How does a binder grip a patch of greasy side chains that has charges of both signs around it? Covering the nonpolar surface is favorable, but any charged group that loses its water along the way needs a new partner. That is the problem posed by a mostly helical site on an ANR family transcriptional regulator from Serratia, and the binder here is a nanobody.

Target sequence: MSTLSDETPLDMSDALTPQARLRAVMQQAAQFERDGLFDDATLCWQRGAELSARENERHWCEARALLCQKRGLRGDDVYTR

Starting nanobody: QVQLQESGGGLVQPGGSLRLSCAASGTGSDLLFAGWYRQAPGKERELVASIFGSGTTKYAESVEGRFTISRDNVKNTLYLQMNSLKPEDTAMYYCRDDFDGSWGQGTQVTVSS

Predicted starting complex, target first:
């Protein structure tokens, strides 16, 4: 159980299916948001949109990317403080 | 697909420096989310440093202040500058494209008197 915390950041590639890979990318993008890394979250959501096979998933990723981009422009990123 | 080739490893005395390079080739690789990993004999592979699309970097606690990850987007190359090397840094070092999951074949770093 403790090993999960050691390997957290970038697990976007180990997936058996395209759907599982999209979920991993979305989870990483959400983690960037939780960490306050909105520029990186934006880029990661855009990659999720590129991987999406369904229109609703693509729109969701694009919407999240725009929201993160707006927060990055406002200086909400932890690194801009 | 993506091919990664590490170089720059070698034998060095404690306190020394090495610079690792990882050249990416093939279609689609931009190393936008990438990192350096290492594996010592008998141990599990561990993250050493990450660089994200915005240029944000993160380091394992054991190397912070001594190692610097960087990326040259024109050459599509990832670097790891390793200073103040210690015997504990002895390992095979791998670069990874963290989006695609591609690994290089590794370059050996040995820190010994």
């Amino acid at each position: 159980m403790s090993t999960l915390s050691d390997e957290t950041p970038l697990d976007m590639s180990d997936a058996l299916t395209p759907q599982a890979r999209l979920r991993a990318v979305m989870q990483q993008a959400a983690q960037f948001e939780r960490d306050g890394l909105f520029d990186d979250a934006t880029l990661c959501w855009q990659r999720g949109a590129e991987l999406s096979a369904r229109e609703n998933e693509r729109h969701w990723c694009e919407a999240r990317a725009l929201l993160c981009q707006k927060r990055g422009l406002r200086g909400d990123d932890v690194y801009t403080r | 697909q993506v091919q990664l080739q590490e170089s720059g490893g070698g034998l060095v005395q404690p306190g020394g420096s090495l610079r690792l390079s990882c050249a990416a080739s093939g279609t689609g690789s931009d190393l936008l989310f990438a990192g350096w990993y290492r594996q010592a004999p008998g141990k599990e592979r561990e993250l050493v440093a990450s660089i994200f699309g915005s240029g944000t970097t993160k380091y394992a606690e054991s190397v912070e202040g001594r190692f610097t990850i960087s990326r040259d987007n024109v050459k599509n190359t990832l670097y790891l500058q390793m200073n103040s090397l210690k015997p504990e840094d002895t390992a095979m070092y791998y670069c990874r494209d963290d989006f695609d999951g591609s690994w290089g074949q590794g370059t050996q770093v040995t820190v010994s008197s």

The structures, and every verdict on whether an edit helps, hurts or leaves binding alone, are computed rather than measured. Residues are numbered sequentially along each chain, not by an antibody scheme. Each variant is made from the baseline, the best design so far.

At the start, the binder's Phe33 (CDR1), Phe52 (CDR2) and Phe99 (CDR3) cover the nonpolar patch. Its Gly53, Ser54 and Thr56 hydrogen-bond to target Asp40, while its Asp30 and Asp100 pair with target Arg47 and Arg21, respectively.

## Asp30Tyr/Gly53Arg

Asp30Tyr/Gly53Arg is expected to reduce affinity. The variant cannot be placed reliably, so its contacts are unknown. Removing the acid that pairs with target Arg47 while adding a positive charge nearby may be a poor electrostatic match.

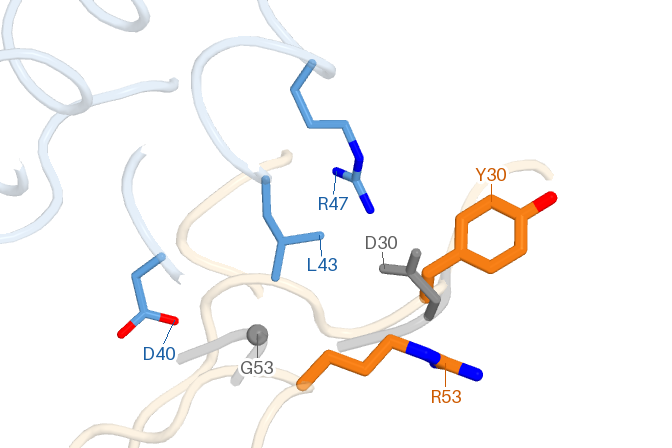
Gly53Arg and Asp30Tyr are laid onto the earlier pose near target Asp40, Leu43 and Arg47, with old side chains gray, new ones orange and target residues blue. The close-ups each come from a single predicted structure, whose polar contacts are dashed; the text goes by what most predictions agree on, which may be fewer bonds.

## Phe52Tyr/Gly101Arg

With Phe52Tyr/Gly101Arg, the modelled interaction gets weaker. Binder Phe52 lay against target Leu10, Phe32 and Asp40, and Gly101 only grazed target Ser13. A buried hydroxyl or a bulky new cation could be responsible, but there is no dependable pose to consult.

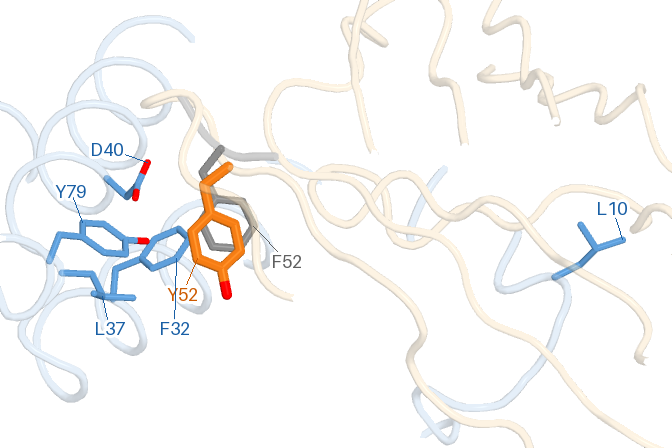
Phe52Tyr is shown with target Leu10, Phe32, Leu37, Asp40 and Tyr79.

## Gly53Pro/Ser102Leu

Gly53Pro/Ser102Leu gives a better predicted binder and becomes the baseline. Proline gives up glycine's backbone hydrogen bond to target Asp40, but rests its ring against target Phe32, Asp40 and Leu43. Binder position 102, in CDR3, has no lasting contact before or after.

As the pose shifts, the backbone of binder Gly28 bonds to target Arg47, and binder Phe33 trades target Met12 and Leu43 for Gln28. Added nonpolar contact and a stiffer CDR2 are plausible reasons for the gain, though neither edit is tested alone.

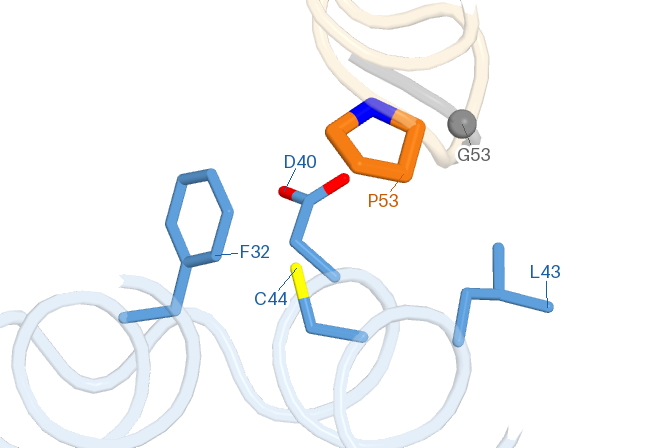
Gly53Pro is shown with target Phe32, Asp40, Leu43 and Cys44.

## Gly28Gln/Ser54Gly

Gly28Gln/Ser54Gly is expected to reduce affinity sharply, and no trustworthy pose emerges. Binder Ser54 held target Asp40 through both backbone and hydroxyl, and glycine has no hydroxyl. Glutamine might also disturb the CDR1 backbone that reached target Arg47.

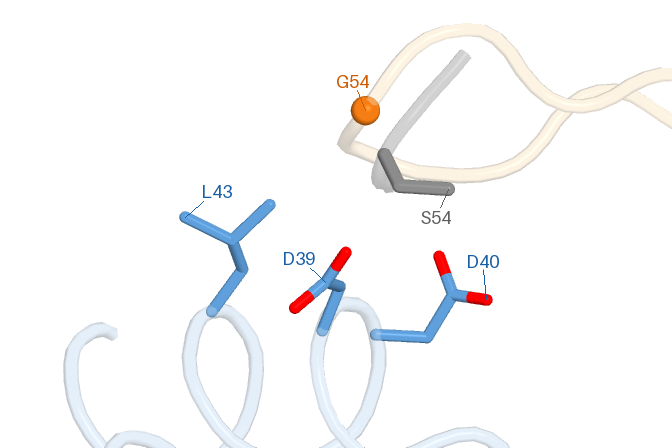
Ser54Gly is laid onto the earlier pose beside target Asp39, Asp40 and Leu43.

## Phe33Val/Ser54Lys

Phe33Val/Ser54Lys makes a far poorer predicted binder, with no settled placement. Valine is probably too short to replace the ring against target Gln28 and Phe32. Lysine complements the charge of target Asp40, but its length seems ill suited to serine's close hydrogen bond.

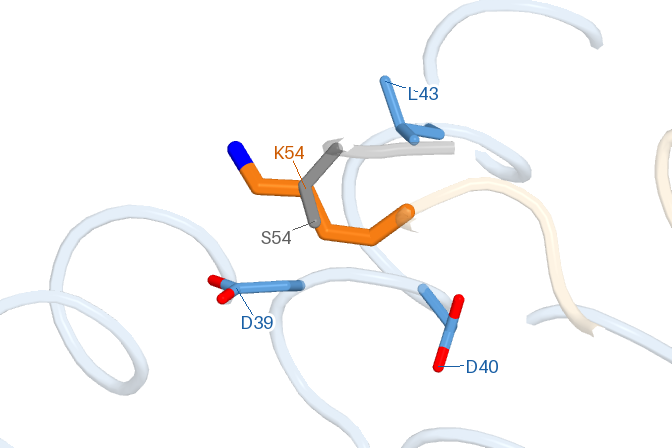
Ser54Lys appears with target Asp39, Asp40 and Leu43.

## Ser54Tyr

Under Ser54Tyr, the modelled interaction gets much weaker and the pose becomes uncertain. This single edit shows that keeping a hydroxyl is not enough. Tyrosine carries it beyond a large ring, which likely cannot fit where serine meets target Asp40.

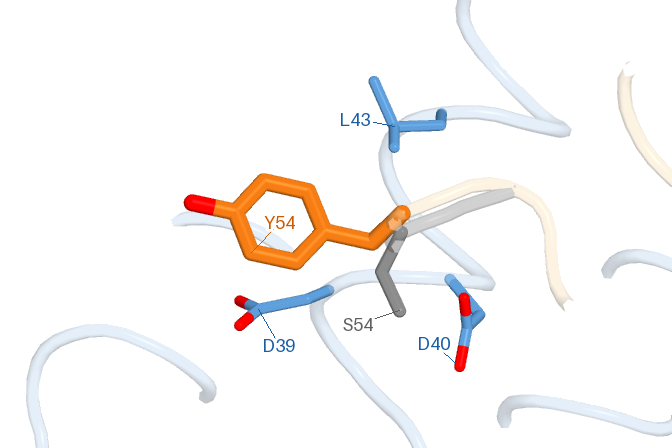
Ser54Tyr is overlaid on the earlier pose near target Asp39, Asp40 and Leu43.

## Phe33Leu/Ser54Leu

Phe33Leu/Ser54Leu lowers predicted affinity steeply. No reliable complex is available, but leucine's side chain cannot hydrogen-bond to target Asp40, and at binder position 33 it offers no flat aromatic face to target Phe32. Either loss could matter.

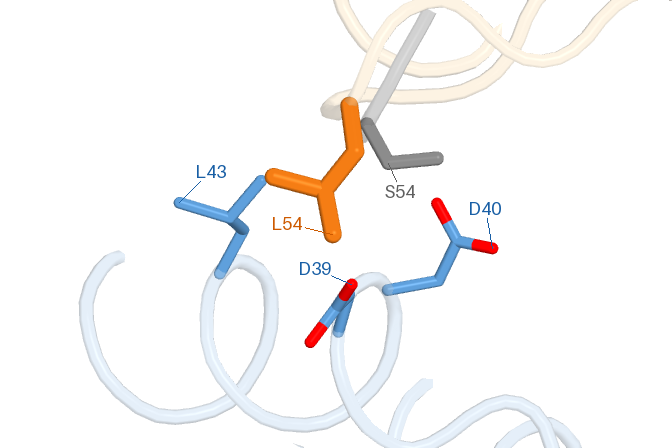
Ser54Leu is set on the earlier pose with target Asp39, Asp40 and Leu43.

## Asp30Glu/Phe52Lys

Asp30Glu/Phe52Lys leaves expected affinity about the same, so the baseline stays. Glutamate keeps the salt bridge to target Arg47, though it approaches the like charge of target Glu50. In a shifted pose, lysine loses target Leu37 but still lies against Phe32 and Asp40. Its hydrocarbon stem may partly stand in for the ring.

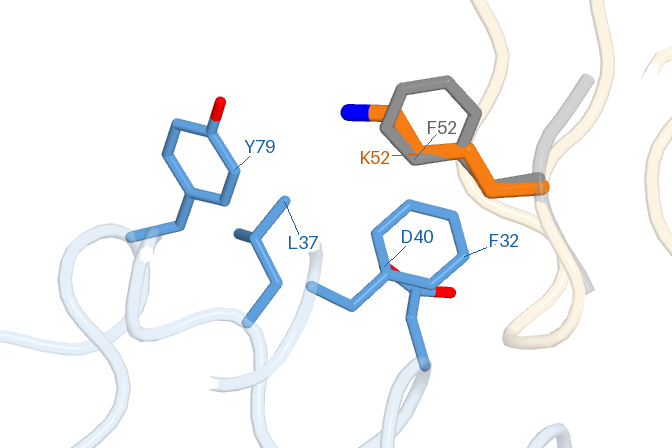
Phe52Lys is drawn with target Phe32, Leu37, Asp40 and Tyr79.

## Asp30Ala/Phe33His

Asp30Ala/Phe33His is a much poorer predicted binder, without a credible pose. Alanine cannot form the salt bridge to target Arg47, and histidine brings a smaller, more polar ring to target Gln28 and Phe32. The two effects cannot be separated.

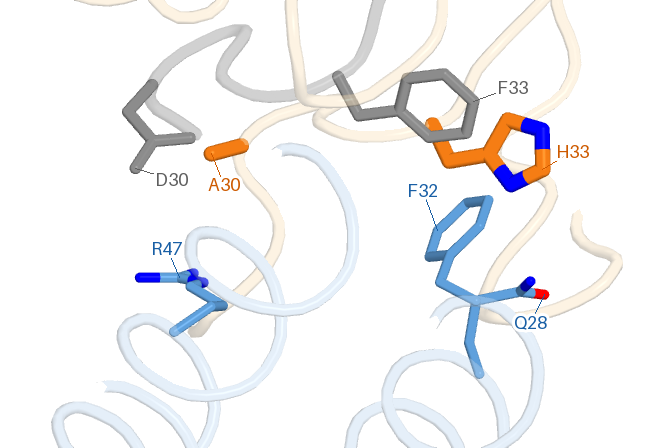
Phe33His and Asp30Ala appear with target Gln28, Phe32 and Arg47.

## Phe99Tyr

Phe99Tyr is expected to enhance affinity and is carried forward. The old ring touched target Val25, Gln28 and Cys44, while the new one lies against Cys44 and Arg47. The pose shifts, and binder Gly28 loses its bond to that arginine. Tyrosine's polar tip may suit this border between nonpolar and charged surface, although no hydrogen bond from its hydroxyl is seen.

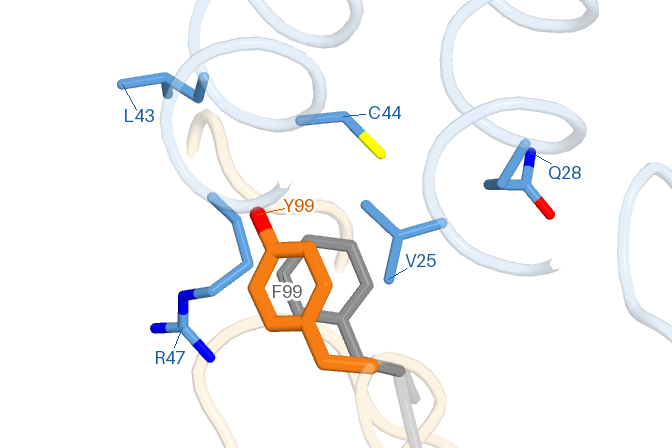
Phe99Tyr is shown among target Val25, Gln28, Leu43, Cys44 and Arg47.

## Pro53Leu/Tyr99Trp

With Pro53Leu/Tyr99Trp, the modelled interaction gets far weaker. In the shifted pose, leucine touches target Phe32, Leu43 and Arg47, and its backbone bonds to target Asp40. Tryptophan adds target Met12 and Val25, plus a backbone bond to Arg21. These richer contacts do not explain the result; lost loop rigidity or crowding is possible.

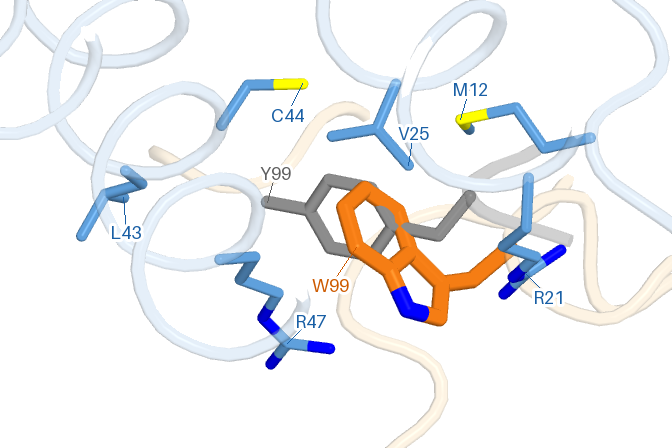
Tyr99Trp is shown with target Met12, Arg21, Val25, Cys44 and Arg47.

## Asp98Lys

Asp98Lys makes little difference to predicted affinity and is not kept. Neither residue holds a steady contact from this CDR3 position. The pose moves, and the changes may cancel: binder Asp97 gains a salt bridge to target Arg21, for example, while binder Tyr99 leaves target Arg47.

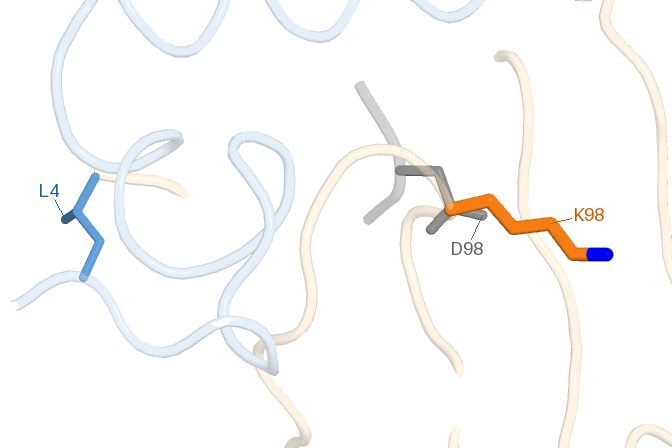
Asp98Lys is drawn with target Leu4.

## Leu32Phe/Phe52Ile

Leu32Phe/Phe52Ile is expected to reduce affinity greatly, and its placement is unresolved. Binder Leu32 only brushed target Arg47, so a larger ring has no obvious pocket to fill. Branched isoleucine may fit poorly where binder Phe52 met target Phe32, Leu37 and Asp40.

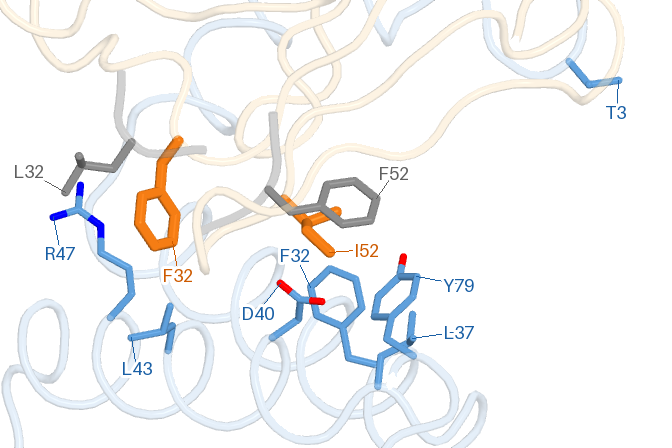
The binder's Phe52Ile and Leu32Phe appear with target Phe32, Leu37, Asp40 and Arg47.

## Phe52Tyr/Pro53Ser

Phe52Tyr/Pro53Ser yields a far poorer predicted binder with no convincing pose. Both edits add hydroxyls where CDR2 covered target Phe32, and serine also frees the backbone. Tyrosine at binder position 52 has now been part of two losing variants, though never alone.

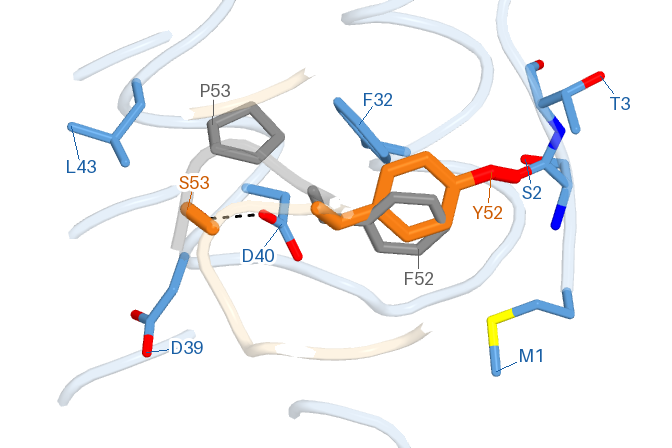
Phe52Tyr and Pro53Ser are shown with target Phe32, Asp39, Asp40 and Leu43.

## Phe33Val

Phe33Val by itself makes the modelled interaction much weaker, so this edit needs no change at binder Ser54 to do harm. The new contacts are uncertain, but a small branched side chain probably leaves a gap against target Gln28 and Phe32.

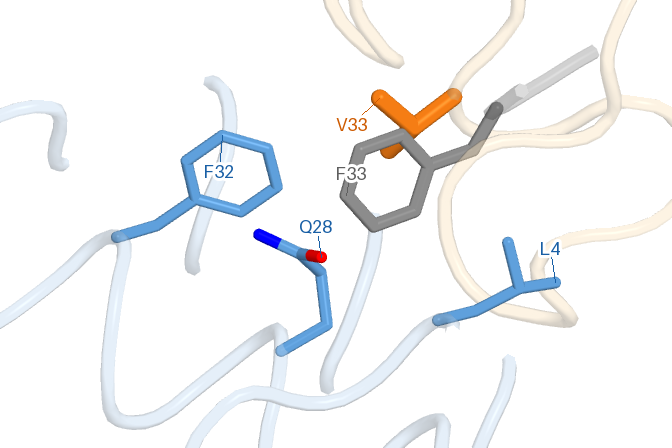
Phe33Val is drawn with target Leu4, Gln28 and Phe32.

## Asp100Ser/Leu102Ala

With Asp100Ser/Leu102Ala, the modelled interaction gets stronger, and this becomes the baseline. The salt bridge to target Arg21 gives way to a glancing touch from serine, and binder position 102 still has no steady partner. In the shifted pose, that arginine bonds to the backbone of binder Tyr99 but also sits near the like charge of binder Arg96. The contacts do not clearly explain the gain; smaller side chains may let CDR3 settle better.

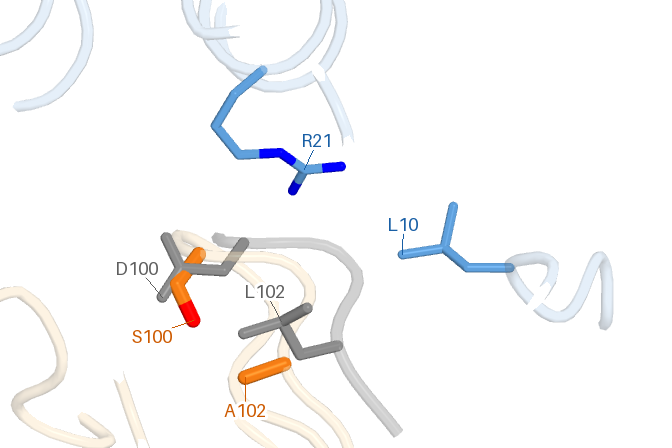
Asp100Ser and Leu102Ala appear with target Leu10 and Arg21.

## Tyr59Ile

Tyr59Ile leaves predicted affinity essentially unchanged and is not adopted. Neither side chain engages the target consistently from this CDR2 position, which probably explains the tolerance.

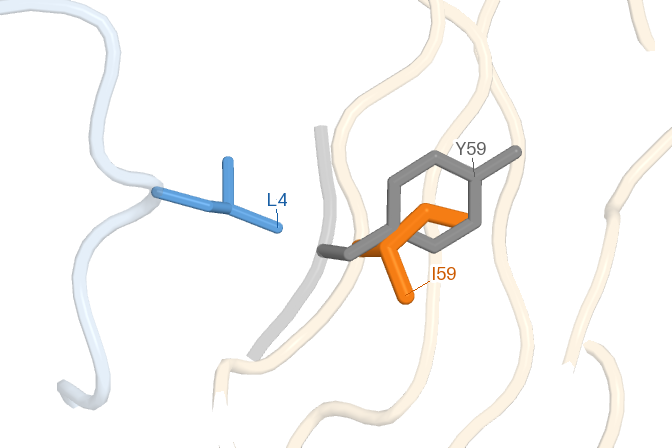
Tyr59Ile is shown with target Leu4.

## What this target wants

The best design overall carries Gly53Pro/Phe99Tyr/Asp100Ser/Ser102Ala. It is a far better predicted binder than the start, with moderate confidence in its modelled interface.

Final sequence: QVQLQESGGGLVQPGGSLRLSCAASGTGSDLLFAGWYRQAPGKERELVASIFPSGTTKYAESVEGRFTISRDNVKNTLYLQMNSLKPEDTAMYYCRDDYSGAWGQGTQVTVSS

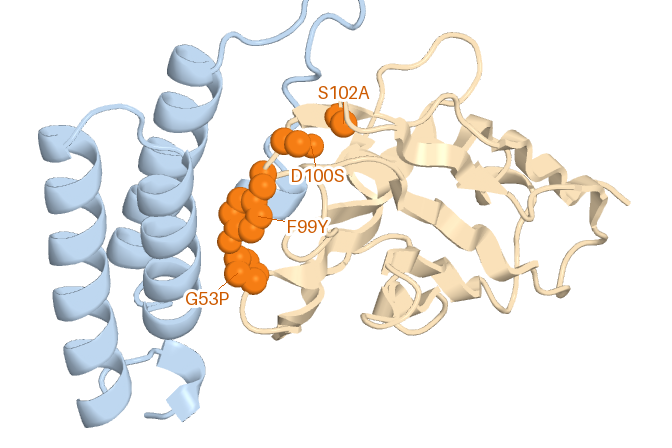
The final complex shows the target in pale blue and the binder in pale orange, with side chains that differ from the start as orange spheres.

The predictions favor a nonpolar cluster of binder Phe33, Phe52 and Pro53 around target Phe32, next to a small hydrogen-bond donor, Ser54, for target Asp40. They also favor tyrosine at binder position 99, against target Cys44 and Arg47. Every baseline keeps an acid at binder position 30 for that arginine, whereas the salt bridge to target Arg21 appears dispensable.

The edits to avoid most clearly are valine at binder position 33 and tyrosine at 54, each very costly alone in the models. Every other replacement at those positions, and each removal of Pro53, also fares badly, though only in paired edits. Extra bulk and extra contacts are no guarantee of higher predicted affinity at this site.